# Tuning a minibinder for a DeoR/GlpR family regulator

The starting design is a 90-residue, three-helix minibinder that lies against a DeoR/GlpR family transcriptional regulator from Gammaproteobacteria. Every structure and binding effect described here is predicted by computation rather than measured.

Target: MKQTTRHQEIVNLVQKNGYVSTESLVEHFNVSPQTIRRDLNELADENKIRRHHGGATTQQSSVNSSYHDRKSRQSDVKDAIAQALVKYIPDGATLFIDIGTTPEYIAKELVKNHKGLRIVTNNINVASILMTNDDFKVILAGGEVRNRDGGIVGEATLDFIKQFRLDFGIIGISGIDYDGSLLDFDYHEVRVKQAIIENSRSVFLAVDHTKFGRNAMVNLGNISELDMLITDLTPPNEIVSILKEHNIPLEVINNQTTEQAD

Starting design: SKFRFTQQDLIDNTEYYLLLVDDVARLYKNEKTDDEWKQLDQFDANFSEILAALEASADDLEAKYDVLLVNAIGLWDYIDRVAARVAAEQ

Modelled complex:
């Protein structure tokens, strides 16, 4: 049986059964375990399956969506957040721009009308977007690129980011707890975000409302460390109270009555 | 400190670490030792078992969180150790 035909049948079996073991595939195809392990690794590299202990499962995730799914999710909201945020960025500014699809929408907006920006980023997609504007200077922080989202993290990336002190840091986050804690899933990504915060004169957090009340295991810090929060809907009262206590501006893009409500 | 993770929060975090295992399988795939591959397969098994337990019931969420946290910390350390070993051998 050709490798191509075997690969397609493995994917079909995983989709049908939800899970297949290496042992069952060895028996099914009458090949060595080493051949099956290689096949599973190659299929996982192609994002057609997920490697699992002793086998493989479907790639579908209910929560931590692929980069492609997150890129399309709430795209109108991300466009509006980006349009609001870039109004605070003067021409000639220096910026850090973070990993994430919301920062990528911000990059798309910046490229349209801004001039003379100098950007440091650990997001290959941001660099790709911004390089289309000949007036910008784009520095890509080095390191291994994550296939799933184009993010770059690690000790070398962290050390590179720390060498700069820039006007703005534009970050995203996976969750904001009701005590104002900024939360993410990935420890190494959090370390780079912390370096961005420490080395930016002003830090802007851009999130949609789905991040409020969402918990993740890695604590980045607190919303009290920000210079502005930009979002699509008014946050929960607990979060609004923390922002007010620390005099942190809140921009809500869908609230045309914010000035009138008070 | 007060425990505030829901069942769905723990499912979300566990699924992230399964995706991270996939990323780490690609990272240094030609440089990993057999022992390093076995360790990674063990992380995959551990996170998969945690996910299955979380999907089955909301019982014992704090205990499930503790097991998840130990394995998450272990994976972070594993990534750093493999990277350091590969860098030292170049």
């Amino acid at each position: 049986m050709k490798q191509t035909t075997r690969h397609q049948e493995i994917v079909n079996l995983v989709q049908k059964n939800g899970y297949v073991s290496t042992e069952s595939l060895v028996e099914h195809f009458n090949v060595s375990p080493q051949t099956i392990r290689r096949d599973l690794n190659e299929l996982a590299d192609e994002n057609k399956i997920r490697r699992h202990h002793g086998g493989a499962t479907t790639q579908q995730s209910s929560v931590n969506s692929s980069y492609h799914d997150r890129k399309s999710r709430q795209s109108d909201v991300k466009d509006a957040i980006a349009q609001a945020l870039v109004k605070y960025i003067p021409d000639g500014a220096t910026l850090f721009i973070d990993i994430g699809t919301t920062p990528e929408y911000i990059a798309k907006e910046l490229v349209k009308n801004h001039k003379g920006l100098r950007i440091v980023t650990n997001n290959i997609n941001v660099a790709s977007i911004l390089m289309t504007n000949d007036d910008f200077k784009v520095i890509l922080a080095g390191g291994e690129v994550r296939n799933r989202d184009g993010g770059i993290v690690g000790e070398a990336t962290l050390d590179f980011i720390k060498q700069f002190r820039l006007d703005f840091g534009i970050i995203g986050i996976s969750g904001i707890d009701y005590d104002g804690s900024l939360l993410d899933f990935d420890y190494h990504e959090v370390r780079v975000k912390q370096a961005i915060i420490e080395n930016s004169r002003s830090v802007f957090l851009a999130v949609d409302h789905t991040k409020f009340g969402r918990n993740a295991m890695v604590n980045l810090g607190n919303i009290s460390e920000l210079d502005m929060l930009i979002t699509d809907l008014t946050p929960p009262n607990e979060i609004v109270s923390i922002l007010k206590e620390h005099n942190i501006p809140l921009e809500v893009i869908n609230n045309q009555t914010t000035e009138q409500a008070d | 400190s007060k425990f505030r993770f829901t069942q769905q929060d723990l499912i979300d975090n566990t699924e992230y670490y399964l995706l991270l295992v996939d990323d780490v399988a690609r990272l240094y795939k030609n440089e990993k030792t057999d022992d390093e591959w076995k360790q990674l397969d063990q992380f995959d098994a551990n996170f998969s078992e945690i996910l299955a337990a979380l999907e089955a019931s909301a019982d014992d969420l704090e205990a499930k969180y503790d097991v998840l946290l130990v394995n998450a910390i272990g994976l972070w350390d594993y990534i750093d150790r493999v990277a350091a070993r590969v860098a030292a051998e170049q």

The binder's first helix supplies much of the interface: N13 sits against target F185, A216 and M217, while Y16 and D23 engage target R148. Binder F5, in the preceding loop, joins Y65, L68 and L69 of the third helix around target M217. The second helix touches target H53.

## E to D at position 15

What is the binding outcome of changing E to D at position 15?

Prediction: A large reduction. E15, on the binder's first helix, only grazes target S62 and V63. Aspartate keeps the charge on a shorter side chain, yet the candidate cannot be placed reliably on the target. Such faint contacts do not explain the loss, and the starting sequence remains the working design.

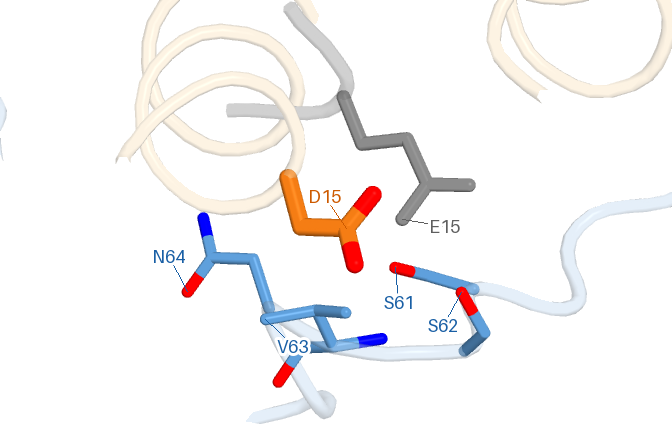
E to D at position 15, overlaid on the earlier pose, with the old side chain gray, the new one orange and target S61 to N64 blue. Only one of the repeated predictions is pictured each time, with dashes for its possible hydrogen bonds; the text follows the consensus of the predictions, so the two can differ.

## Q to L at position 8 and D to N at position 80

Does changing Q to L at position 8 and D to N at position 80 hurt binding?

Prediction: Yes, badly, and neither mutation is kept. Binder Q8 has no lasting target contact, whereas D80, on the third helix, hydrogen-bonds to target H188. The candidate has no dependable pose. Removing the charge beside that histidine may matter, but either mutation could be responsible.

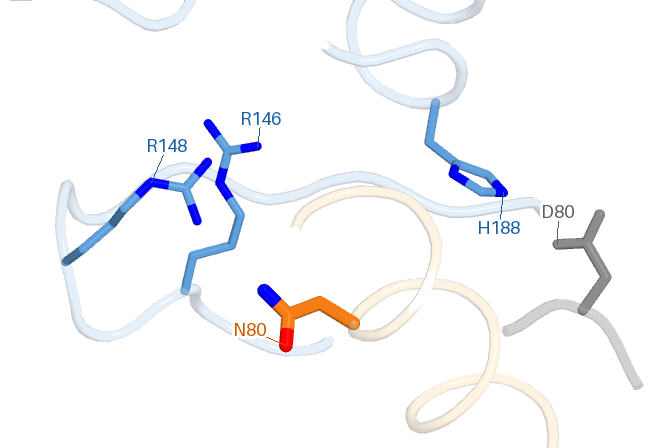
D to N at position 80, overlaid on the earlier pose, with target R146, R148 and H188.

## Q to K at position 8 and D to E at position 23

Could Q to K at position 8, with D to E at position 23, cost the binder some grip?

Prediction: No, the grip stays about as before. Binder position 8 still finds no steady partner. On the first helix, E23 preserves the salt bridge to target R148 and also reaches R146, suggesting that either acid fits here. The working design is unchanged.

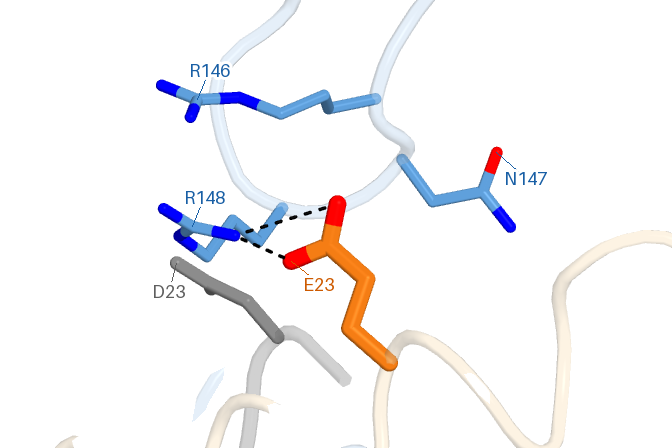
D to E at position 23, with target R146, N147 and R148.

## L to K at position 20 and W to Y at position 76

What happens to binding with L to K at position 20 and W to Y at position 76?

Prediction: An improvement, and both mutations enter the working design. On the first helix, L20 only brushes target D186, whereas K20 forms a salt bridge with it, despite lying near the like charge of target R146. On the third helix, Y76 retains tryptophan's packing against target Y187 and H188, and also touches and hydrogen-bonds to D186. Polar partners plausibly suit this aspartate, though neither mutation can be credited alone.

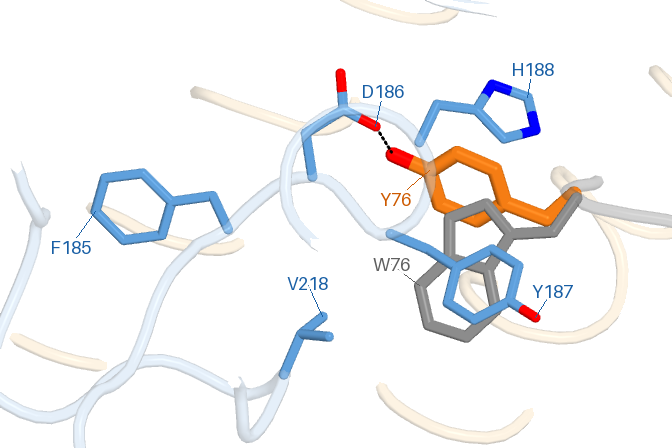
W to Y at position 76, with target D186, Y187 and H188.

## K to E at position 38

Does K to E at position 38 hurt binding?

Prediction: No, it helps, and E38 is carried forward. The lysine, on the second helix, hardly meets target R37, which shares its positive charge. Glutamate forms a salt bridge with that arginine, the likely source of the gain, although contacts around binder Y17, K20 and Y76 also shift.

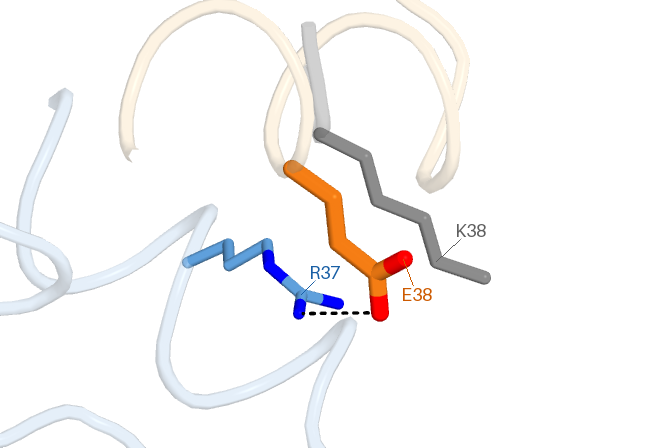
K to E at position 38, with target R37.

## F to L at position 5

Could F to L at position 5 weaken the binder's hold?

Prediction: Yes, the hold loosens sharply, so F5 stays. Its ring rests against target N215, A216 and M217, while leucine merely skims N215. Binder L19 and W37 lose packing elsewhere too. The smaller side chain apparently cannot cover this target loop.

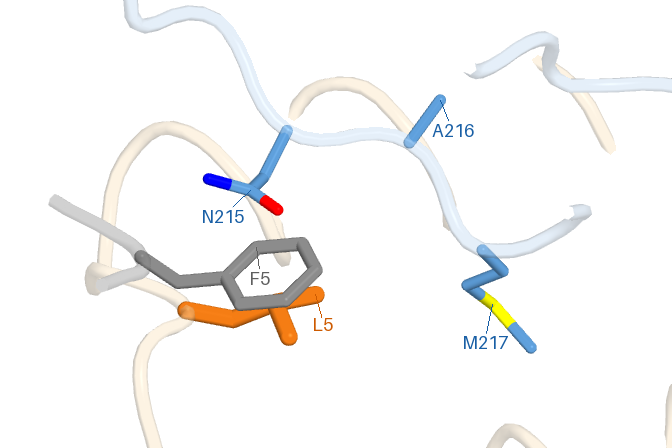
F to L at position 5, with target N215, A216 and M217.

## L to W at position 18

What is the effect on binding of L to W at position 18?

Prediction: A steep reduction, and the mutation is dropped. L18, on the first helix, has only glancing contact with target R50. Tryptophan presses against target H52 and H53, but binder K20 loses its packing with target D186 and its hydrogen bond to H188, and binder D41 loses a salt bridge to target R51. The bulky ring may nudge the binder out of position.

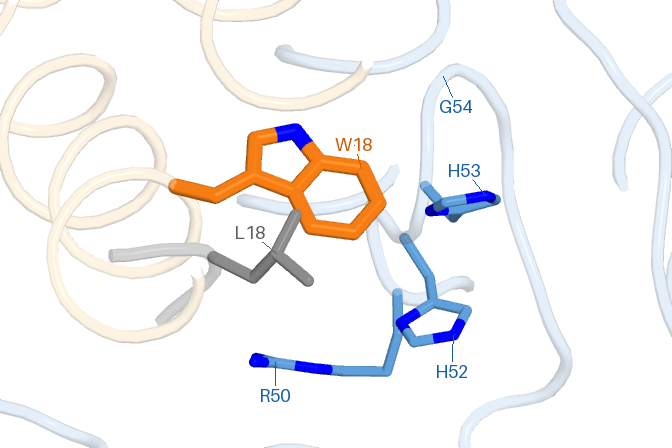
L to W at position 18, with target R50, H52 and H53.

## L to Q at position 27

Does L to Q at position 27 harm binding?

Prediction: No, binding is essentially unchanged. Either side chain in this binder loop scarcely reaches target E144. The salt bridge from binder R26 to target D45 disappears without evident cost. The working design keeps L27.

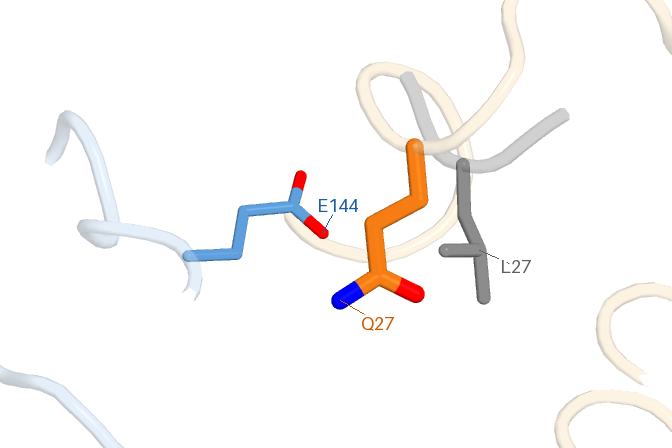
L to Q at position 27, with target E144.

## D to Q at position 9 and N to F at position 13

Could D to Q at position 9, with N to F at position 13, loosen the grip?

Prediction: Yes, severely, and both are discarded. On the first helix, D9 hydrogen-bonds to the backbone of target N215, and N13 to that of N215 and M217. The candidate finds no convincing placement. A phenylalanine side chain cannot make such bonds and glutamine may be too long, but their effects cannot be separated.

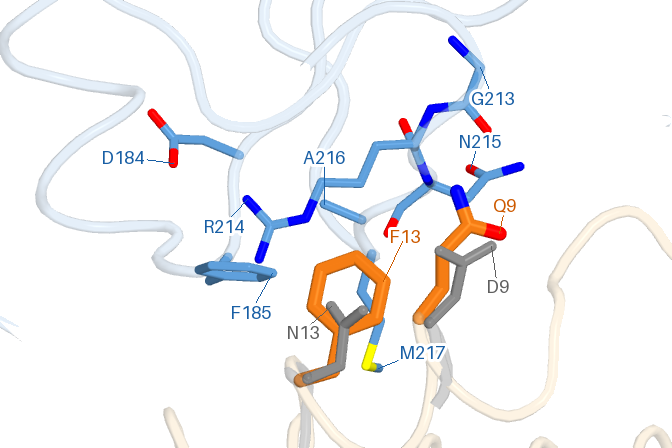
D to Q at position 9 and N to F at position 13, overlaid on the earlier pose, with target F185 and N215 to M217.

## K to R at position 2

What does K to R at position 2 do to binding?

Prediction: No meaningful shift. Neither residue, in the binder's opening loop, engages the target consistently, and the charge is the same. K2 stays.

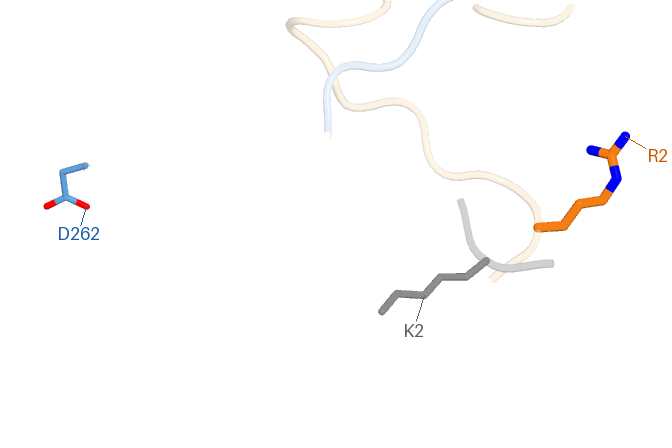
K to R at position 2, with target D262.

## R to Y at position 26 and A to Y at position 45

Does binding suffer with R to Y at position 26 and A to Y at position 45?

Prediction: Yes, greatly, so neither is adopted. Binder R26 pairs with target D45 and hydrogen-bonds to the backbone of target A44. Binder A45, on the second helix, nestles against target H53. With the tyrosines, the pose becomes uncertain. Crowding, the lost positive charge or both could be to blame.

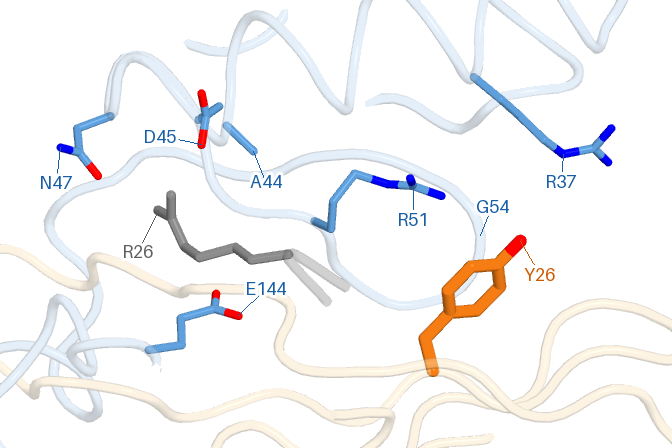
R to Y at position 26, overlaid on the earlier pose, with target A44, D45 and N47.

## A to F at position 72

Could A to F at position 72 cost the binder some of its grip?

Prediction: No, the grip tightens, and F72 joins the working design. Alanine, on the third helix, only just reaches target M217. Phenylalanine lies against both M217 and V218, and binder Y17 gains packing with target F185 and M217. The ring probably fills spare room on this hydrophobic patch.

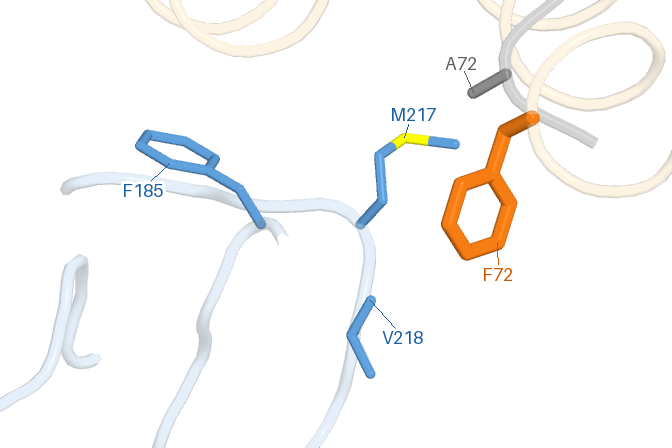
A to F at position 72, with target F185, M217 and V218.

## Y to K at position 76

What is the binding outcome of Y to K at position 76?

Prediction: A reduction, so Y76 remains. Lysine still touches target Y187 but gives up tyrosine's hydrogen bond to D186 and its packing against H188. Since tryptophan also covers H188, this site seems to prefer an aromatic ring.

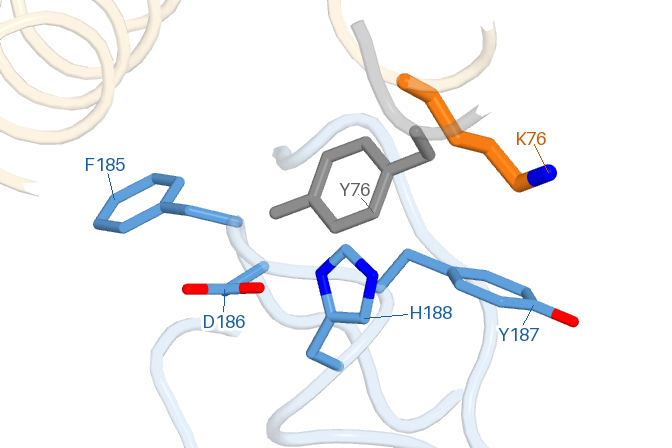
Y to K at position 76, with target D186, Y187 and H188.

## L to Q at position 27, with F72 present

Does L to Q at position 27 hurt binding now that the binder carries F72?

Prediction: No, binding is again about the same. Contact with target E144 remains marginal, and a new hydrogen bond from binder D34 to target Q34 brings no clear benefit. L27 is retained.

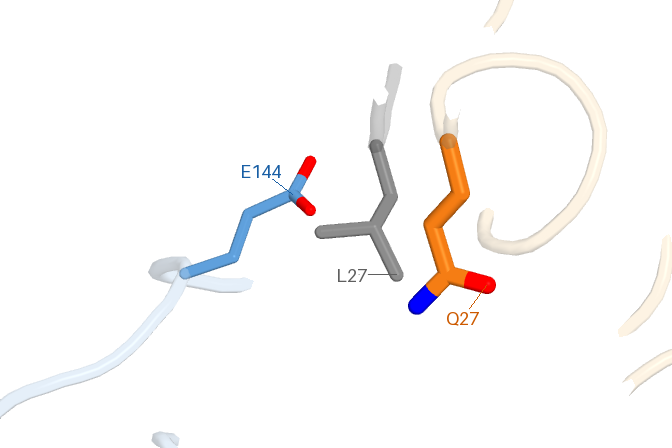
L to Q at position 27, shown with target E144.

## What this target wants from a binder

The best design carries L to K at position 20, K to E at position 38, A to F at position 72 and W to Y at position 76. It is predicted to bind far better than the start, with a confidently modelled interface.

Final design: SKFRFTQQDLIDNTEYYLLKVDDVARLYKNEKTDDEWEQLDQFDANFSEILAALEASADDLEAKYDVLLVNFIGLYDYIDRVAARVAAEQ

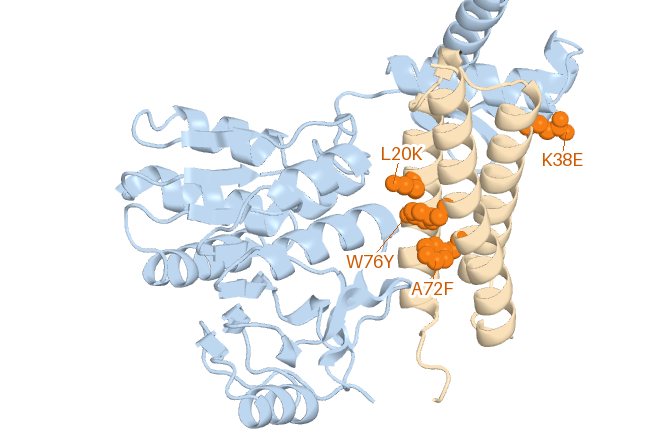
The final complex, with the target pale blue, the binder pale orange and the mutated side chains as orange spheres.

The predictions favor hydrophobic cover around target M217, with aromatic rings at binder positions 5 and 72 alongside Y17, Y65, L68 and L69. Short polar side chains at binder positions 9 and 13 bond to the backbone of the same target loop. Around target D186 and H188, the favored arrangement combines binder Y16, K20 and Y76.

Acids suit the target's arginines: either D or E at binder position 23 for R148, and E at position 38 near R37, although that salt bridge is not among the final model's main contacts.

The predictions argue against shortening binder E15, putting leucine at 5, tryptophan at 18 or lysine at 76, and making the paired mutations tried at 8 and 80, 9 and 13, or 26 and 45. Extra bulk appears to pay where it extends the hydrophobic patch while leaving the main polar contacts in place.